# Tuning a nanobody against a Desulfobotulus glutaredoxin

The starting design is a 113-residue nanobody, modelled against a helical stretch and neighbouring strands of glutaredoxin from Desulfobotulus.

Target: MKGTDQNKSDQNKSDTVTLYSLSTCSHCKSTKQLLNECSVAYSFTDVDMLDQEERALILKELRELNPRCSFPTIVINDRVIVGFRENEIREALGL

Starting binder: DVQLQASGGGSVQAGGSLRLSCVASQNINRFFTFGWYRQVPGSQRERVALIVGSSIMYAGSVEGRFTISRDNAKNSIYLQMNNLKPEDSAVYYCRAYNSGDYWGQGTQVTVSS

Co-folded model of the target and the binder:
């Protein structure tokens, strides 16, 4: 499954929510589940599902956001949250 | 949804130059992956160039001749094509990827020998 955005939560409002994930990562799945349950519109990239060239470029960009280059990495507007930190994610979304 | 409008194609002689433009309908940001792809009838679409943030990649066949660039203020991605060869003739498509996978309608490039 490619990482496509399947949900929008708010009419006439948008947070920009971007998730860097691995398709096999349990914390990444938990993050997707939280966002889905809260009806948060987001996009995601399952980095392990990209071809080699696109993956290399995405990883270079991810490293600038999160030097550990670990998953999940969630960007809400311009705030970067590393790992499945539920309370932090909720606070950033005003939940 | 992101809508992409590609333009700038045309006919040129070998050795010539063209600049392709792709205008996005929404404000683009560092999280979009943008690319230019090309397709000759009967063949698979092939990747020509990618840009995400400040990172850029080119197909070997165009490296040194083509330059991808981005102007976020104009919501635009460009492909400067120099020293064009007949084998560069194709329909060129721009692509954006963030919350989905979006493609422009294509613009024809024809290079005569």
């Amino acid at each position: 499954m490619k990482g496509t955005d399947q949900n929008k939560s708010d009419q006439n409002k948008s947070d920009t929510v971007t998730l860097y994930s691995l398709s096999t990562c349990s914390h990444c799945k938990s993050t997707k589940q939280l966002l889905n349950e809260c009806s948060v519109a987001y996009s995601f990239t399952d980095v392990d599902m990209l071809d080699q060239e696109e993956r290399a470029l995405i990883l270079k960009e991810l490293r600038e956001l999160n030097p550990r280059c670990s998953f999940p990495t969630i960007v809400i507007n311009d705030r970067v949250i590393v790992g499945f930190r539920e309370n932090e994610i909720r606070e950033a979304l005003g939940l | 949804d992101v809508q992409l409008q590609a333009s700038g194609g045309g006919s040129v002689q070998a050795g010539g130059s063209l600049r392709l433009s792709c205008v996005a309908s929404q404000n683009i940001n560092r999280f979009f992956t943008f690319g230019w792809y090309r397709q000759v009838p009967g063949s698979q679409r092939e990747r020509v160039a990618l840009i995400v943030g400040s990172s850029i990649m080119y197909a070997g066949s165009v490296e040194g001749r083509f330059t991808i660039s981005r102007d976020n203020a104009k919501n635009s991605i460009y492909l400067q094509m120099n020293n064009l060869k007949p084998e560069d003739s194709a329909v060129y498509y721009c692509r954006a990827y963030n919350s989905g996978d979006y493609w422009g309608q294509g613009t024809q490039v024809t290079v005569s020998s």

Residues are numbered sequentially along each chain, without an antibody numbering scheme. The binder's CDR2 residues Leu50, Val52, Ser55 and Met57 gather around the target's helical Leu57. Salt bridges surround this patch: binder Arg47 pairs with target Asp51 and Glu53, binder Arg95 with target Glu54, and binder Arg30 with target Glu61. In CDR1, Phe31 rests on target Val75.

All structures and binding outcomes here are computed predictions, and experiments might tell a different story.

## 1. S54T and S55D

Problem: Are S54T and S55D together predicted to improve or worsen binding?

Solution: Neither; the mutant looks about neutral, and the starting design remains the running best. In CDR2, Ser54 only grazes target Glu61 and Glu64, while Thr54 hydrogen-bonds to Glu61. Binder Asp55 trades serine's contact with target Leu57 for a salt bridge to Lys60 and a backbone hydrogen bond to Glu61. It also brings its negative charge near Glu61, which may cancel the gains.

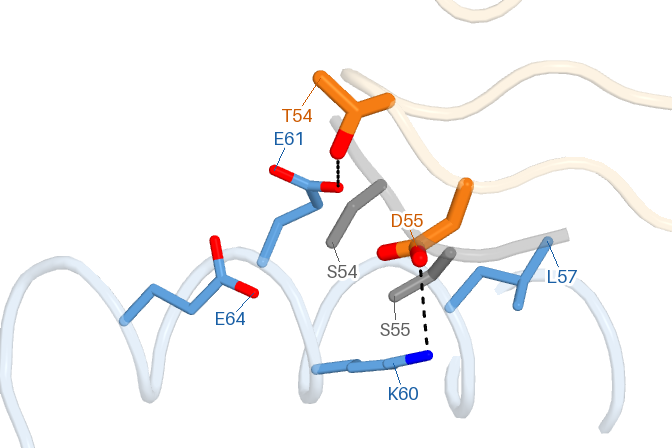
S54T and S55D beside target Leu57, Lys60, Glu61 and Glu64, with old side chains gray, new ones orange and target residues blue. In every panel, a dashed line is a polar contact in that particular model; the description keeps to bonds found in a majority of the models.

## 2. F31V

Problem: How would F31V alter the binder's engagement with the target?

Solution: It greatly strengthens predicted engagement, and this mutant becomes the running best. Where Phe31 leans on target Val75, Val31 nestles against the strand residues Thr18, Tyr20, Ser43, Phe44 and Thr45. Binder Asn29 and Arg30 also gain contact with target Thr18, and Asn29 hydrogen-bonds to target Ser43. The compact, branched valine probably lets CDR1 settle onto the strands in a way the bulky ring cannot.

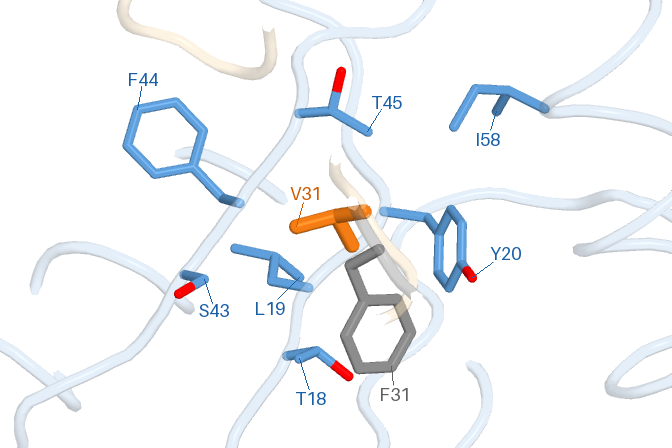
F31V among target Thr18, Tyr20, Ser43, Phe44 and Thr45, with the old binder laid onto the new pose.

## 3. N27V and V31A

Problem: Does the mutant with N27V and V31A represent an improvement?

Solution: No, a large predicted regression. Binder position 27 makes no lasting contact as either residue. Ala31 keeps target Thr18 and Tyr20 and forms a backbone hydrogen bond to Thr45, but loses valine's packing against Ser43, Phe44 and Thr45. Binder Arg30 leaves target Thr18, Tyr20 and Val75 for Leu65. Alanine may be too small for this spot, though the two changes are not tested separately.

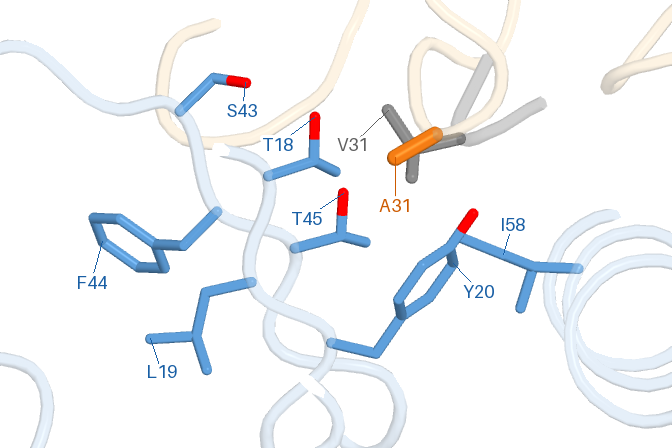
V31A with target Thr18, Tyr20, Ser43, Phe44 and Thr45.

## 4. N98D

Problem: What consequence does N98D have for binding?

Solution: Predicted binding becomes much weaker. In CDR3, Asn98 hydrogen-bonds to the backbone of target Phe44, whereas Asp98 bonds to Ser43. The pose shifts: binder Phe32 picks up target Tyr20, Ile58 and Glu61, while binder Asn29 and Arg30 leave target Thr18. Replacing a neutral hydrogen-bond donor with a charged acceptor may disturb the fit along the strand.

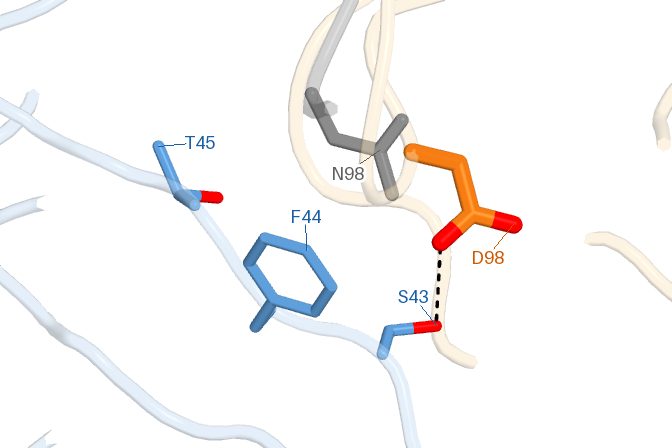
N98D beside target Ser43, Phe44 and Thr45.

## 5. S99F

Problem: Is the S99F mutant a stronger binder than the running best?

Solution: No, it is predicted to be far weaker. Ser99 in CDR3 lies against target Phe44, and with phenylalanine there the binder has no reliable pose. Two aromatic rings can pack well, but there may be no room for a second one here.

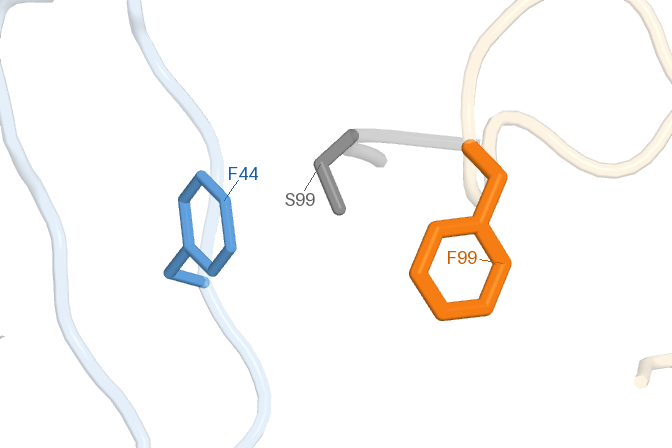
S99F next to target Phe44, with the mutant laid onto the earlier design's pose.

## 6. I56F and S99R

Problem: Do I56F and S99R improve or worsen binding?

Solution: They sharply worsen predicted binding. In the running best, binder Ile56 just brushes target Leu57, and binder Ser99 touches target Phe44. The mutant cannot be placed with confidence. Another large side chain at position 99 fits the idea of crowding, although Phe56 could contribute.

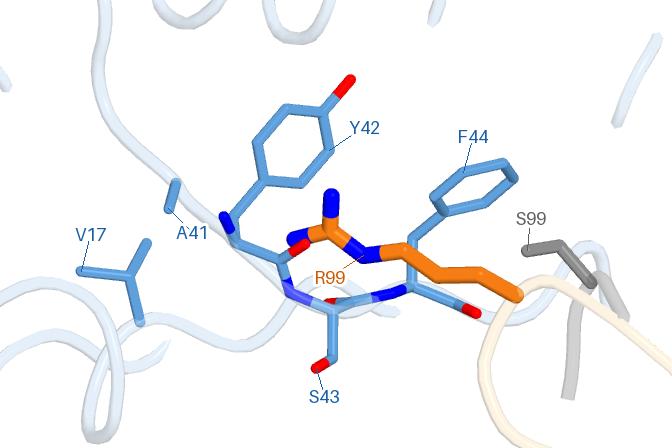
S99R near target Ala41, Tyr42, Ser43 and Phe44, with the mutant laid onto the earlier design's pose.

## 7. N98V and S99F

Problem: How would N98V with S99F affect engagement?

Solution: It weakens modelled engagement severely. Binder Asn98 and Ser99 both contact target Phe44, and replacing them leaves no dependable pose. Valine cannot make asparagine's side-chain hydrogen bond, but S99F is already damaging alone, so we learn only that N98V does not rescue it.

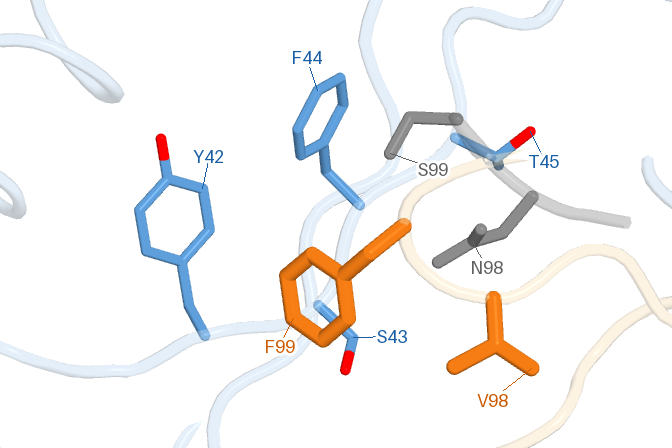
N98V and S99F by target Tyr42, Ser43, Phe44 and Thr45, with the mutant laid onto the earlier design's pose.

## 8. R30K

Problem: Does R30K represent an improvement in binding?

Solution: No, the prediction is a major regression. Binder Arg30 lies across target Thr18, Tyr20 and Val75, while Lys30 merely skims Tyr42 and Ser43. The pose moves, and binder Phe32 takes over target Thr18 from Asn29 and Val31. Since the positive charge is preserved, arginine's reach and flat guanidinium group seem to be what matters.

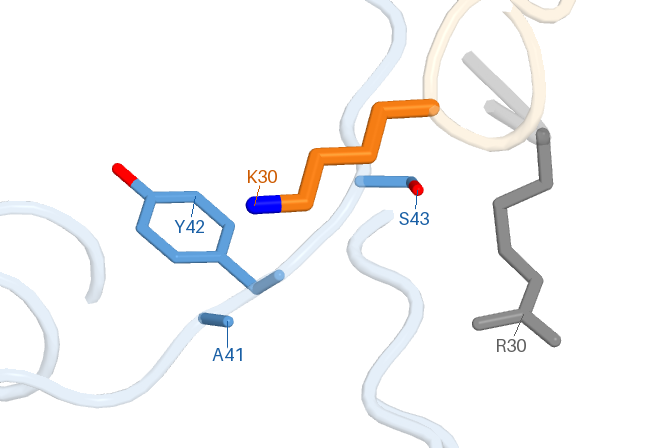
R30K with target Ala41, Tyr42 and Ser43, the old binder laid onto the new pose.

## 9. S99L

Problem: What does S99L do to binding?

Solution: Computed binding becomes far weaker. Exchanging the binder's small serine beside target Phe44 for leucine leaves the pose uncertain. With aliphatic and aromatic replacements both faring poorly, bulk is a plausible cause, though the missing hydroxyl could also matter.

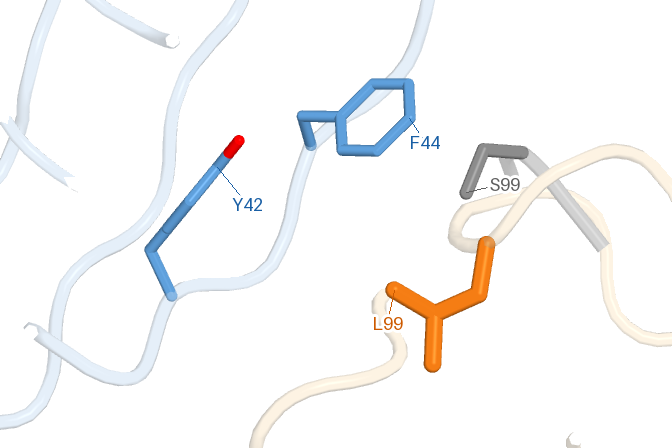
S99L beside target Tyr42 and Phe44.

## 10. M57E and Y97R

Problem: Is the mutant with M57E and Y97R a stronger binder than the running best?

Solution: Yes, it is predicted to be stronger, and both changes join F31V in the running best. Like the tyrosine it replaces, Arg97 in CDR3 touches the target's loop residue Leu50. It adds a hydrogen bond to the backbone of target Met49 and a salt bridge to Glu54. Binder Glu57 keeps methionine's contact with target Leu57 but lets go of Glu53.

There are costs. Binder Arg47 and Arg95 lose their salt bridges to target Glu54, and binder Asn98 loses its hydrogen bond to target Phe44. A long, positive side chain plausibly suits this acidic patch, but neither change can be credited alone.

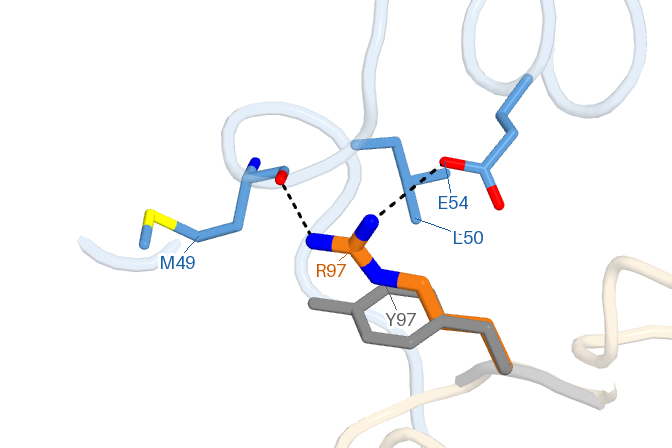
Y97R with target Met49, Leu50 and Glu54.

## 11. N98D

Problem: Does N98D improve or worsen binding in this new background?

Solution: It worsens predicted binding by a wide margin. Binder Asn98 now makes only glancing contact with target Ser43, Phe44 and Thr45, yet aspartate leaves no trustworthy pose. The contacts do not explain this. Because the hydrogen bond to Phe44 is already gone, the added negative charge is a likelier common cause for both N98D results.

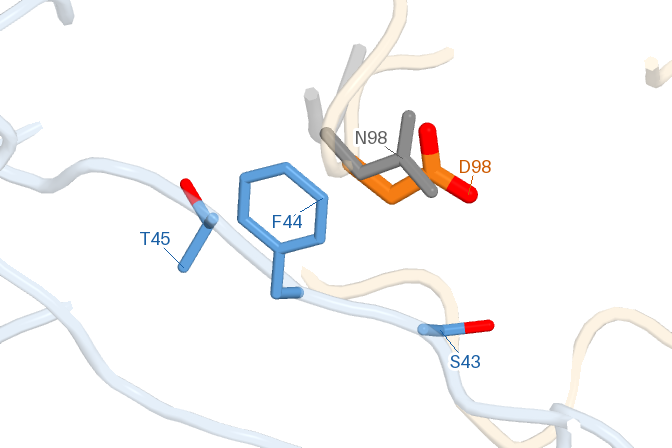
N98D near target Ser43, Phe44 and Thr45, with the mutant laid onto the earlier design's pose.

## 12. V31F

Problem: How would V31F affect the binder's engagement?

Solution: It greatly weakens predicted engagement. Binder Val31 fits against target Thr18, Tyr20 and Ser43 through Thr45, and restoring phenylalanine gives no convincing placement. This agrees with mutant 2 and suggests that the ring is too large for valine's seat.

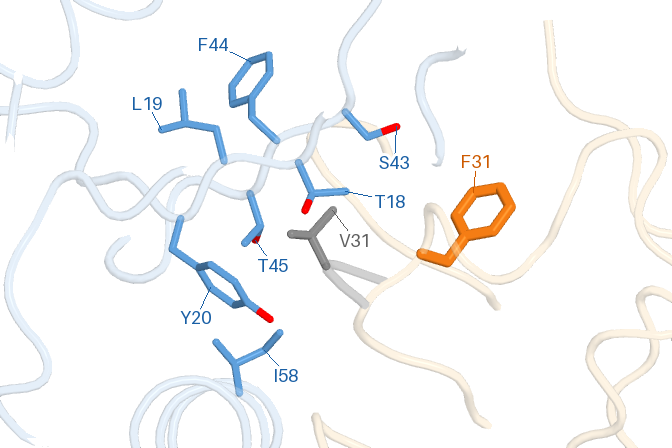
V31F among target Thr18, Tyr20, Ser43, Phe44 and Thr45, with the mutant laid onto the earlier design's pose.

## 13. V52I

Problem: Is V52I an improvement in binding?

Solution: No, a steep predicted regression. Binder Val52 contacts the target's helical Leu57, Ile58 and Glu61; Ile52 keeps Leu57 and Ile58 but exchanges Glu61 for Glu54. Binder Thr33 loses target Ile58, and binder Arg30 loses target Thr18. Even one extra carbon may be enough to nudge neighbouring CDR1 out of position.

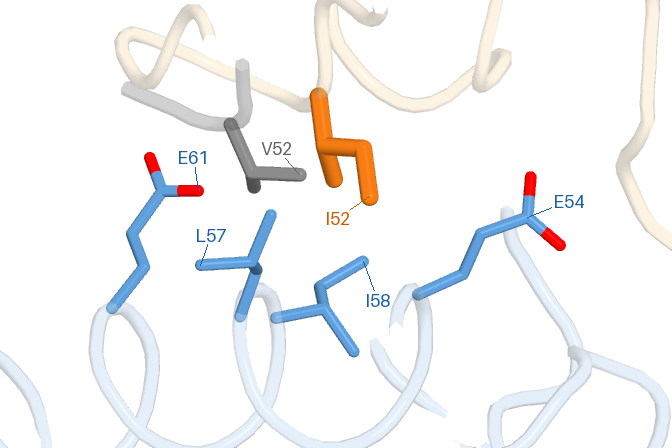
V52I against target Glu54, Leu57, Ile58 and Glu61.

## 14. R30F and S55H

Problem: What consequence do R30F and S55H have for binding?

Solution: Binding is expected to become much weaker. Binder Arg30 covers target Thr18, Tyr20 and Val75, while binder Ser55 touches target Leu57 and hydrogen-bonds to Glu61. With rings at both positions, no reliable pose emerges, and either change could be responsible.

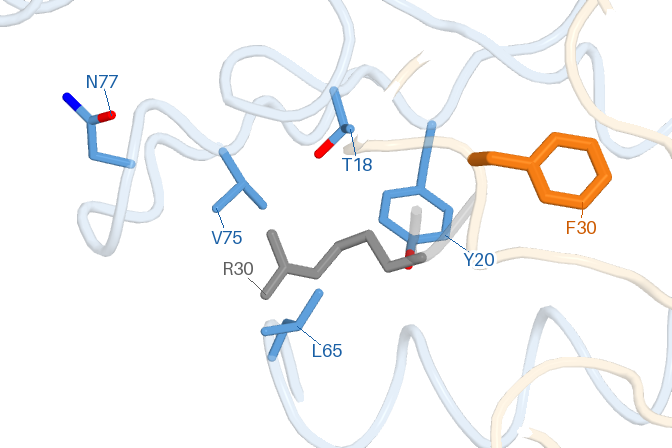
R30F near target Thr18, Tyr20, Leu65 and Val75, with the mutant laid onto the earlier design's pose.

## 15. R30I

Problem: Is the R30I mutant a stronger binder than the running best?

Solution: No, it is modelled as far weaker. Binder Arg30's partners, target Thr18, Tyr20 and Val75, might seem to welcome a hydrophobic residue, yet isoleucine leaves the placement unresolved. A short, branched side chain probably cannot span that surface as arginine does.

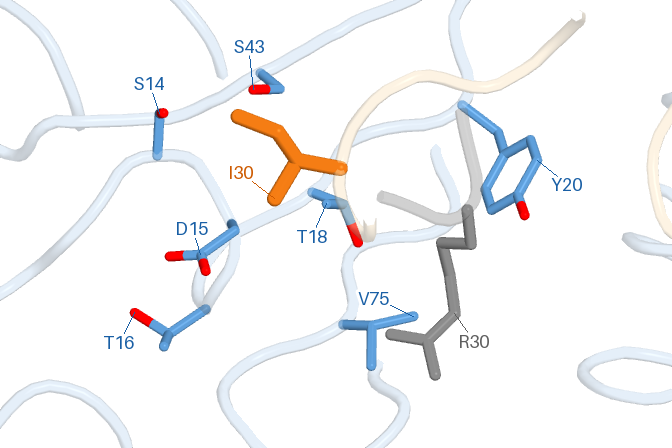
R30I near target Asp15, Thr18, Tyr20 and Val75, with the mutant laid onto the earlier design's pose.

## 16. R30W and E57W

Problem: Do R30W and E57W improve or worsen binding?

Solution: They worsen predicted binding greatly. Binder Trp30 rests on target Ala41 and Ser43, away from arginine's site, while binder Trp57 keeps target Leu57 and adds Glu53. Binder Asn29 loses target Thr18 and Ser43, and binder Val31 loses target Tyr20. The CDR1 disruption resembles that of R30K, which points toward Trp30 without clearing Trp57.

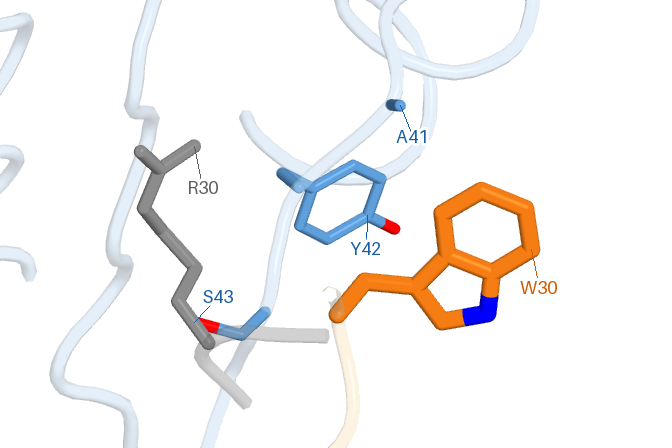
R30W with target Ala41, Tyr42 and Ser43, the old binder laid onto the new pose.

## What this target wants from a binder

The best design overall is mutant 10, carrying F31V, M57E and Y97R. Its interface is confidently modelled, and its predicted binding is far better than the starting design's.

Final binder: DVQLQASGGGSVQAGGSLRLSCVASQNINRVFTFGWYRQVPGSQRERVALIVGSSIEYAGSVEGRFTISRDNAKNSIYLQMNNLKPEDSAVYYCRARNSGDYWGQGTQVTVSS

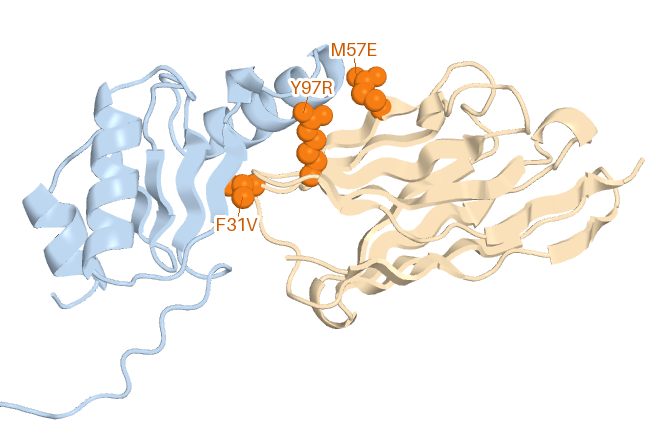
The whole final complex, with the target pale blue, the binder pale orange and the side chains from F31V, M57E and Y97R as orange spheres.

On the target's strands, the predictions favor a closely fitted CDR1. Binder position 31 wants a compact, branched hydrophobic residue, and valine there is the only gain traced to a single change. Position 30 favors arginine, lying across target Thr18, Tyr20 and Val75, with binder Asn29 hydrogen-bonding to target Ser43. In CDR3, the small Ser99 comes close enough to target Phe44 for their backbones to hydrogen-bond.

On the helix and its adjoining loop, the predictions favor modest hydrophobic side chains ringed by polar ones. Binder Leu50 and Val52 cover target Leu57, while binder Ser54 and Ser55 hydrogen-bond to target Glu61. Binder Arg47 pairs with target Asp51 and Glu53, and binder Arg97, introduced together with Glu57, pairs with target Glu54.

The changes to avoid in the binder are bulk at position 99, phenylalanine and probably alanine at 31, aspartate at 98, and the tested replacements for Arg30. Even conservative changes deserve caution here, since R30K and V52I each bring a large predicted loss.